# A minibinder against an AMP-binding enzyme domain

The starting design is a 75-residue helical minibinder that rests mainly through its third and fourth helices on a bacterial AMP-binding enzyme C-terminal domain-containing protein. Every structure and every verdict on binding here comes from computation rather than measurement.

Target: MKSFKRTGGENIYPAELEELLVGVPGLAEAVVIGRPDNTWGEVPLVVAVRQAESSTTDEDVLAVFVDRVARFKRPKAVTWVGALPRTAMGKVQKHVLRDDLA

Starting design: SEEERERKIFLKKFKDYLKKLENMSVEEAKKIRKSPKFKNMLKEYMKMFEGLPSDEEFEEIYDMIEKFRDKVDNQ

Folding the sequences together gives this model.
């Protein structure tokens, strides 16, 4: 299972955060990746595909994590993309997202 | 308990440290953010509160760290 670390050495597991995003109104799909941060080291970023004609805001998505995970693990931002890059087998290519959004 | 007392002493120390950073220039704050002292204190802070972030003092310090981050990154 893939993880990433904050400056304090705590592992954050994207799958834990991604499970909370399942079924959120207005999201067609979403994943969580690590994003470098000059203060915290690395922070979680939600990369989401919007359902057609949805008005779901960044704040609506981020609120899903409140009182569900420790504050240090909560994503601080949402980035909206047209589609998630996938392999022929259907696996999301998170490294492509990290390279594009770095 | 002794563990609880040690946590309170550390949090007071870290809060006082962060207050001093509020008065520094953005340029000095950028240098301090990279320092071993700041990194070690932040690391200790995060270890103390993994999983249980309901303490008011903990939340206050988290907000101070976020203010510091916003100041340095966004001017």
């Amino acid at each position: 299972m893939k993880s990433f670390k904050r400056t304090g050495g705590e592992n954050i597991y994207p799958a834990e955060l991604e499970e909370l995003l399942v079924g959120v109104p207005g999201l067609a799909e979403a994943v969580v990746i690590g994003r470098p941060d000059n203060t915290w080291g690395e922070v979680p970023l939600v990369v989401a595909v919007r359902q057609a004609e949805s008005s779901t805001t960044d704040e609506d998505v981020l609120a899903v994590f409140v009182d569900r995970v420790a504050r240090f693990k909560r994503p601080k931002a949402v980035t909206w993309v047209g589609a998630l890059p996938r392999t022929a087998m259907g696996k999301v290519q998170k490294h492509v997202l990290r390279d594009d959004l770095a | 308990s002794e563990e609880e007392r040690e946590r309170k002493i550390f949090l007071k120390k870290f809060k006082d440290y962060l207050k001093k950073l509020e008065n520094m220039s953005v340029e000095e704050a950028k240098k301090i953010r990279k320092s071993p002292k700041f990194k070690n204190m932040l690391k200790e802070y995060m270890k103390m509160f993994e999983g249980l972030p309901s303490d008011e003092e903990f939340e206050e310090i988290y907000d101070m760290i976020e203010k510091f981050r916003d100041k340095v990154d966004n001017q």

The binder's Leu42, Met46, Tyr62 and Ile65 surround Trp40 on a target loop, while its Phe49 and Phe58 meet target Phe72. Each trial alters the running best, initially this design. Residues belong to the binder unless assigned to the target.

## Around the target's Trp40 loop

What happens with Arg33Lys and Glu66Gln? The variant is expected to be a far weaker binder. Arg33 normally hydrogen-bonds to target Thr39, and Glu66 to target Trp40. Glutamine cannot keep Glu66's salt bridge to target Lys76, a plausible cost, but no reliable pose emerges to check.

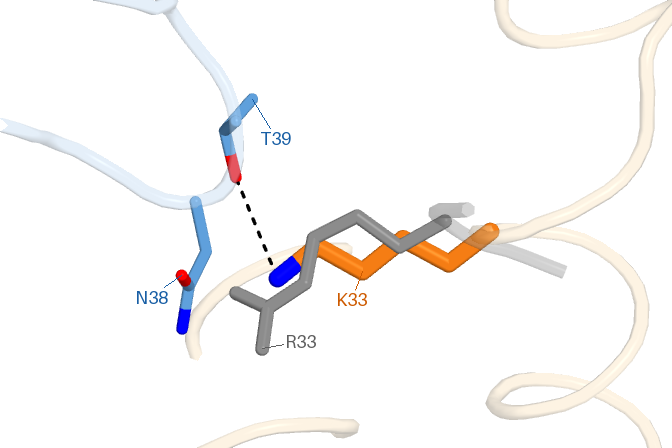
Arg33Lys beside target Asn38 and Thr39, with the old side chain gray, the new orange and target residues blue. Throughout, dashed lines are the polar contacts of just the one model drawn; the text follows the consensus of the predictions, so the two can differ.

How about Tyr45Gly with Glu50Tyr? The predicted effect is strongly negative. Tyr45 has no steady target contact to lose, and Glu50 sits near the like-charged target Glu10. Glycine may destabilize helix 3, although the variant's placement is uncertain.

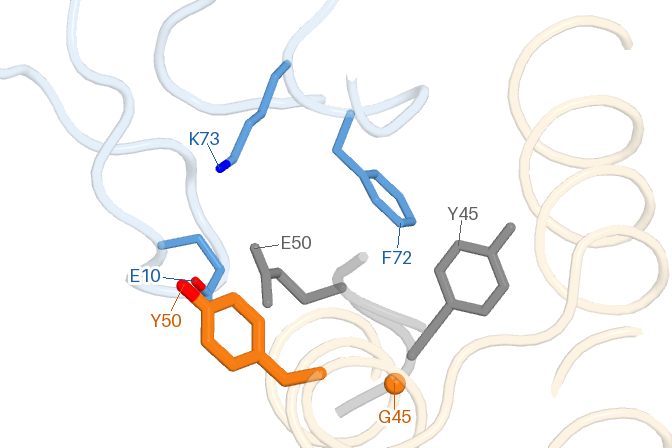
Glu50Tyr and Tyr45Gly overlaid on the earlier pose, with target Glu10, Phe72 and Lys73.

What do the larger side chains of Leu42Phe and Tyr62Trp bring? They are predicted to be harmful. Both original residues touch target Trp40, and Tyr62 hydrogen-bonds to target Lys76. Without a dependable pose, crowding and the missing hydroxyl remain possible explanations.

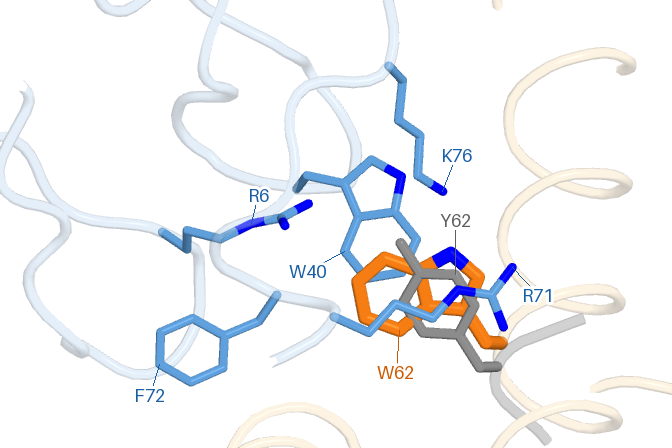
Tyr62Trp among target Arg6, Trp40, Arg71, Phe72 and Lys76.

Do Glu50Lys and Arg69Lys matter? Together they are predicted to be neutral. Position 50 escapes the like charge of target Glu10 but finds no steady partner. Lys69 preserves the salt bridge to target Asp37 and reaches target Trp40.

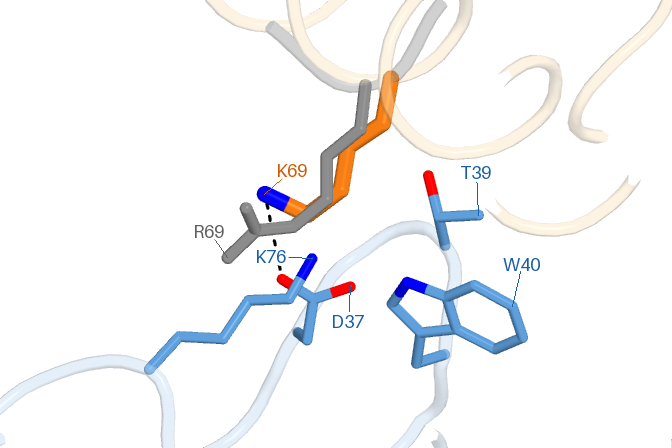
Arg69Lys with target Asp37, Thr39, Trp40 and Lys76.

And Ile65Met with Asp73Glu? This design is expected to be a weaker binder. Position 65 still touches target Trp40, and position 73 remains an acid near target Asp37. Phe38 loses contact with target Thr39, but the contacts otherwise explain little.

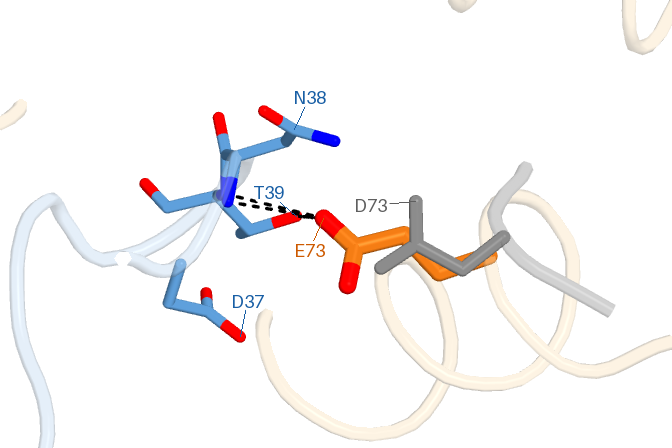
Asp73Glu near target Asp37, Asn38 and Thr39.

What follows from Leu42Ile and Glu66Arg? The pair is predicted to be highly deleterious. Leu42 ordinarily lies against target Thr39 and Trp40, and the variant cannot be placed confidently. Turning the acidic partner of target Lys76 positive may replace attraction with repulsion.

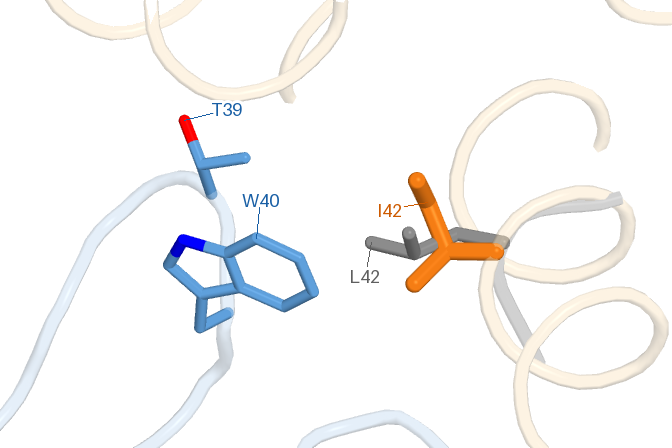
Leu42Ile overlaid on the earlier pose, with target Thr39 and Trp40.

How does Arg33Lys fare alongside Glu50Ile? The predicted effect is negative. Arg33's contacts with target Asn38 and Thr39 are at stake, as is Glu50's with target Glu10, but the pose is too uncertain to show what changes.

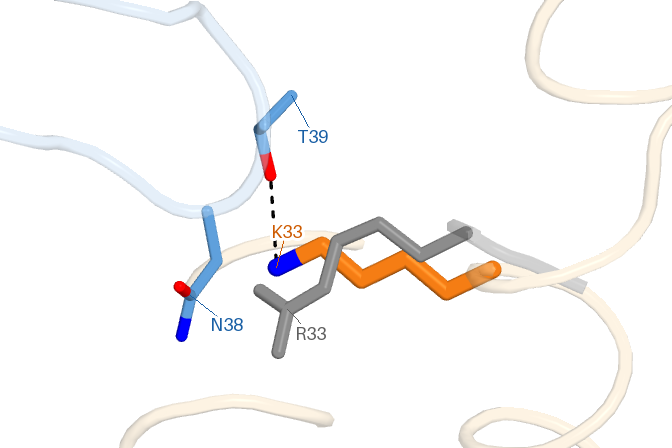
Arg33Lys next to target Asn38 and Thr39.

## Toward the target's Arg71 and Phe72

What if Arg33Gln accompanies Phe49Leu? The combination is predicted to be harmless, with no clear gain. Gln33 keeps the hydrogen bond to target Thr39, suggesting that charge is dispensable there, while Leu49 only grazes target Phe72, where phenylalanine packed.

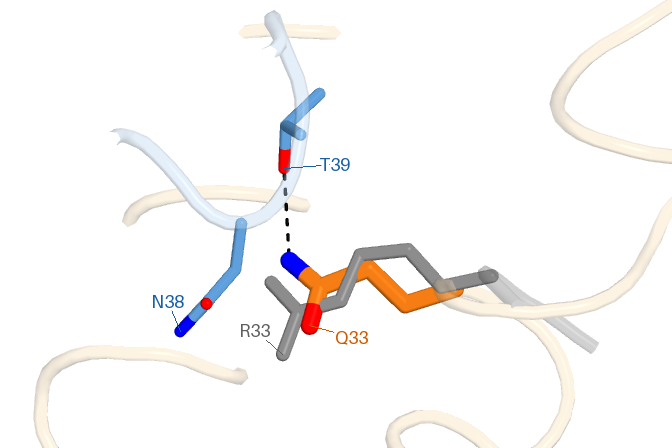
Arg33Gln with target Asn38 and Thr39.

Where do Phe58Leu and Glu59Asp lead? They are predicted to be beneficial, and both enter the running best. Position 58 leaves target Phe72, and position 59 touches target Arg71 without its former salt bridge. However, Phe49 gains target Ala70, and Pro53 meets target Asp67 and Arg68. The smaller side chains may let the binder's loop settle closer.

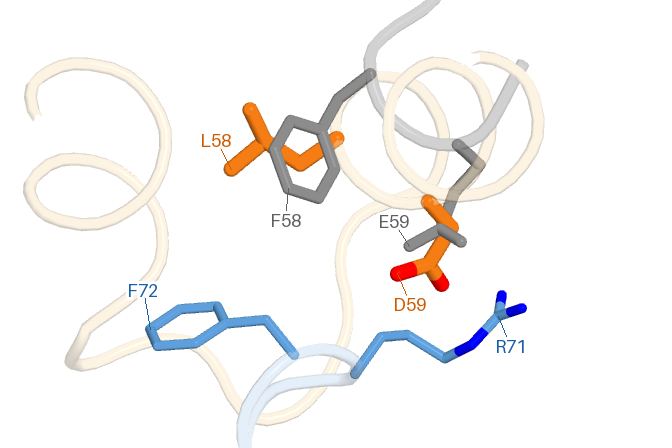
Glu59Asp and Phe58Leu beside target Arg71 and Phe72.

What should we expect from Phe49Asp with Arg69Pro? They are predicted to be very harmful. No trustworthy pose remains. Proline cannot replace Arg69's salt bridge to target Asp37 and may disrupt helix 4, while aspartate removes a ring from beside target Phe72.

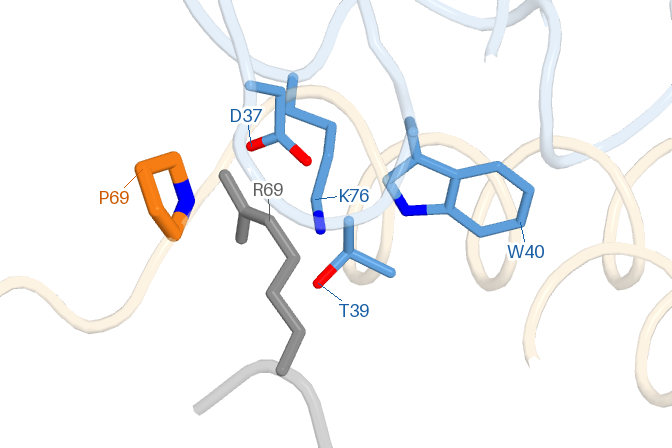
Arg69Pro overlaid on the earlier pose, with target Asp37, Thr39, Trp40 and Lys76.

And Phe49Asp with Met46Lys? This variant is expected to be a stronger binder and becomes the running best. Asp49 keeps phenylalanine's packing partners, adding hydrogen bonds to the backbone of target Arg71 and Phe72 and a salt bridge to that arginine. Lys46 touches target Trp40 and Phe72 as methionine did, and bonds to the tryptophan's backbone despite the nearby positive charge of target Arg6.

Elsewhere, Tyr45 reaches target Trp40 and Glu50 pairs with target Lys73. This polar network plausibly explains the gain, though neither mutation earns sole credit. It also suggests that proline was the previous trial's main problem.

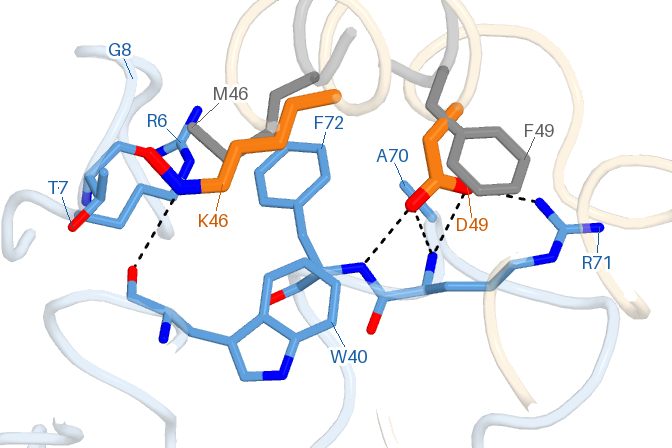
Met46Lys and Phe49Asp with target Arg6, Trp40, Ala70, Arg71 and Phe72.

## The binder's loop and its flanking helices

What comes of Pro53Ile with Arg69Lys? The predicted effect is sharply negative. Pro53 nestles against target Asp67, Arg68 and Val69, with its backbone bonded to target Arg71 and Arg74; isoleucine holds none of these contacts. Lys69 retains the bridge to target Asp37 and was tolerated earlier, so suspicion falls on the loop mutation.

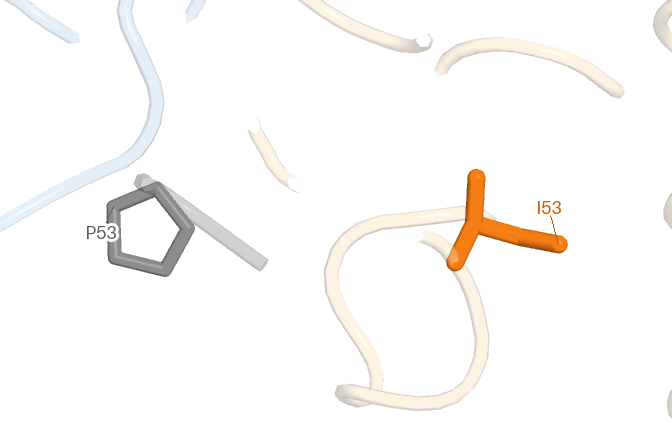
Pro53Ile, with the earlier binder overlaid on the new pose.

How do two methionines, Leu58Met and Phe68Met, perform? They are predicted to be deleterious. Position 58 still meets target Arg71, and position 68 still only brushes target Thr39. The cost may be indirect, since Tyr45 loses target Trp40 and Pro53 loses target Arg68.

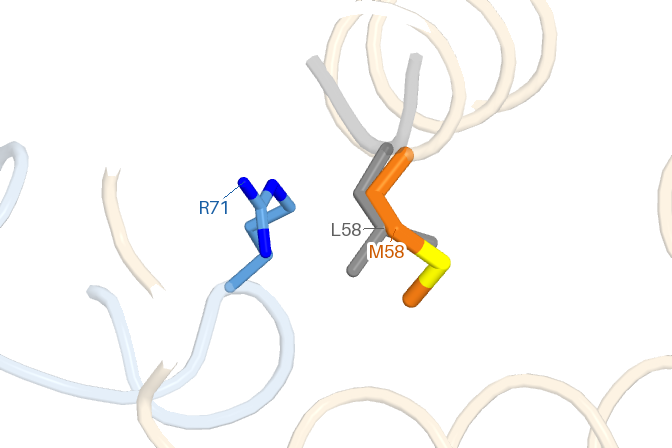
Leu58Met beside target Arg71.

What about Asp49Glu and Ser54Glu? The result is expected to be a much weaker binder. The longer acid at 49 loses the salt bridge to target Arg71 and the bond to target Phe72's backbone. Glu54 puts negative charge near target Asp67, where serine packed. Both reach and repulsion may contribute.

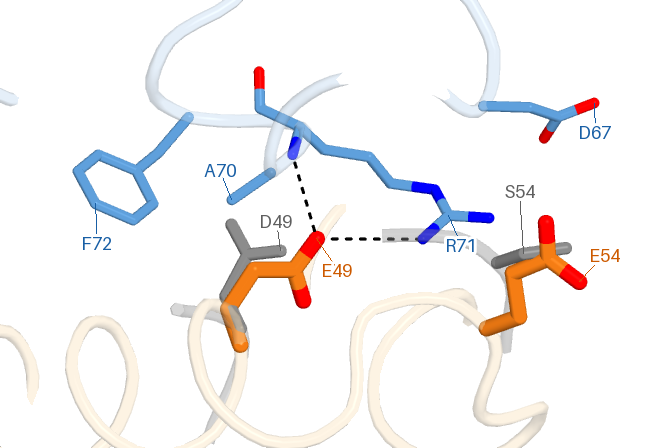
Asp49Glu and Ser54Glu with target Asp67, Ala70, Arg71 and Phe72.

Does Pro53Val with Asp59Glu change the picture? This pair is predicted to be very harmful. Position 59 keeps the salt bridge it now makes with target Arg71, but valine, like isoleucine, loses proline's contacts. Proline's ring probably shapes the loop to fit.

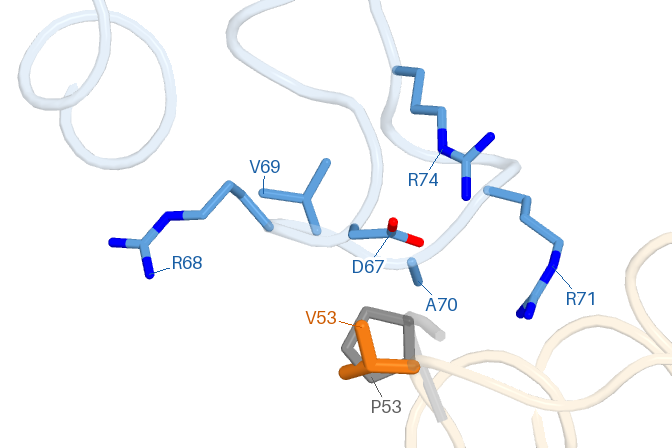
Pro53Val with target Asp67 through Arg71, and Arg74.

What do Leu42Tyr and Leu58Trp do? Their predicted effect is strongly negative. The leucines rest on target Trp40 and Arg71, respectively. Aromatic rings may overfill those spaces, though no convincing pose is available to show it.

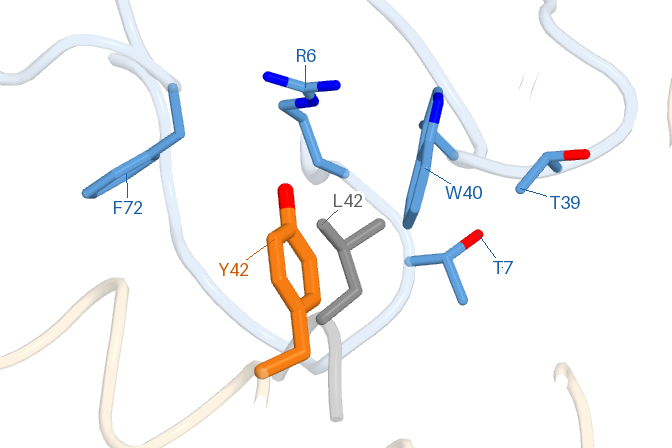
Leu42Tyr among target Arg6, Thr7, Thr39, Trp40 and Phe72.

How does the design respond to Tyr45Phe and Glu66Ile? It is expected to be a far weaker binder. Its placement is unresolved, but phenylalanine retains a ring that could meet target Trp40, whereas isoleucine cannot reproduce Glu66's polar bonds to target Trp40 and Lys76. That seems the likelier loss.

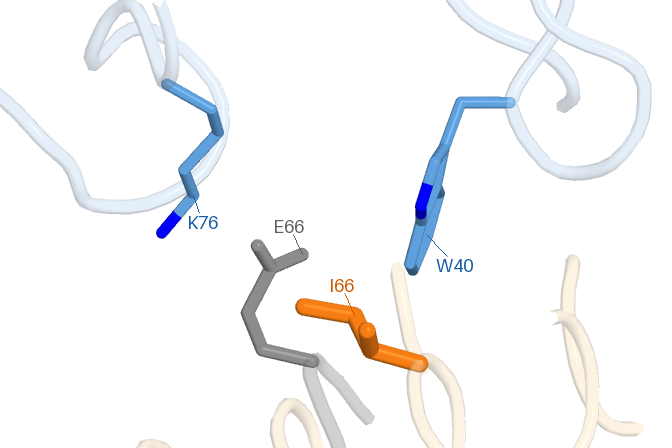
Glu66Ile with target Trp40 and Lys76.

What happens with rings introduced by Arg33Tyr and Pro53Phe? They are predicted to be highly deleterious. Tyr33 still bonds to target Thr39, but Phe53 merely skims the target loop that proline gripped. The binder shifts, and Asp49 loses its bond to target Arg71's backbone, perhaps because the bulky ring fits poorly.

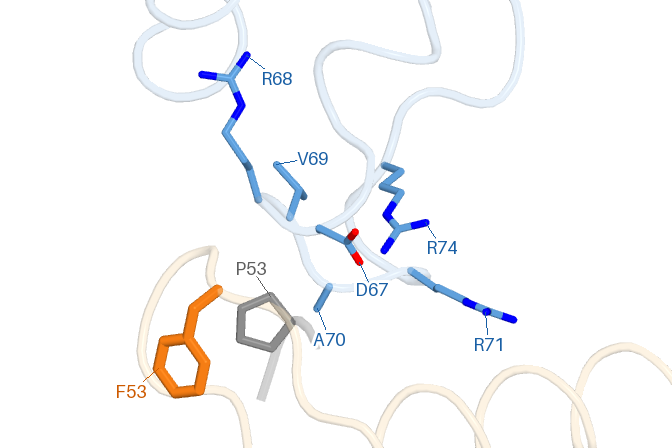
Pro53Phe with target Asp67 through Arg71, and Arg74.

And Asp49Arg with Glu50Pro? The predicted effect is large and negative. Arg49 keeps none of aspartate's contacts, plausibly because target Arg71 repels it. Pro50 touches target Ala70 but forfeits the salt bridge to target Lys73.

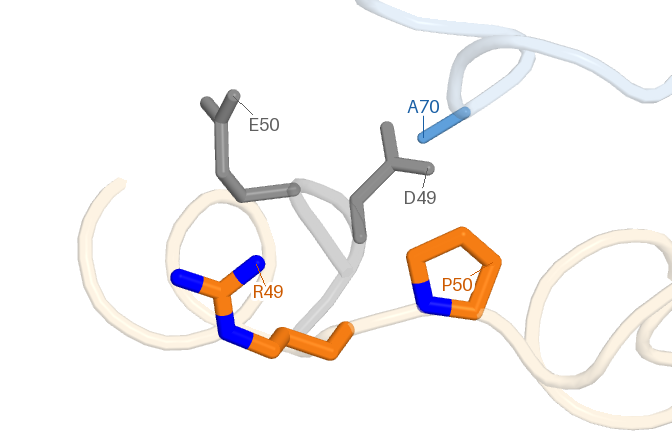
Asp49Arg and Glu50Pro near target Ala70, with the earlier binder overlaid on the new pose.

## The whole interface

The best design carries Met46Lys, Phe49Asp, Phe58Leu and Glu59Asp. Its interface is confidently modelled, and it is expected to be a far stronger binder than the start.

Final design: SEEERERKIFLKKFKDYLKKLENMSVEEAKKIRKSPKFKNMLKEYKKMDEGLPSDEELDEIYDMIEKFRDKVDNQ

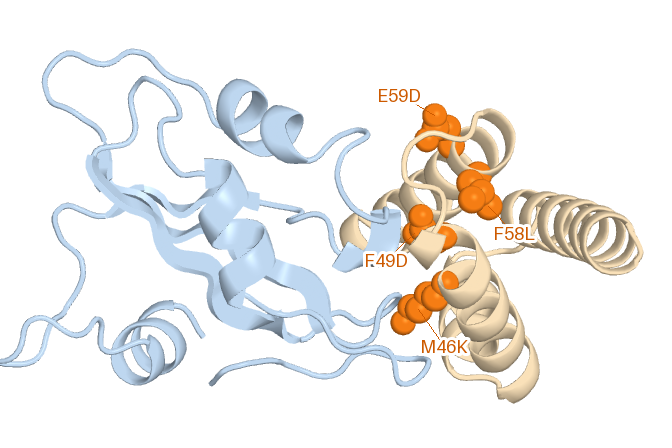
The final complex, with the target pale blue, the binder pale orange and side chains changed from the start as orange spheres.

So what does this target want? Around target Trp40, the predictions favor keeping the packing of Leu42, Tyr45, Tyr62 and Ile65, with Lys46 bonding to the target backbone and Glu66 linking target Trp40 and Lys76. Nearby, they favor a positive residue at 69 for target Asp37 and a hydrogen-bonding arginine or glutamine at 33.

Around target Arg71, they favor a short acid at 49, proline at 53, and leucine and aspartate at 58 and 59. They disfavor aromatic bulk at 42, losing the acid at 66, replacing Pro53, and putting glycine or proline into the contacting helices. Because every trial pairs two mutations, each preference at a single position remains an inference.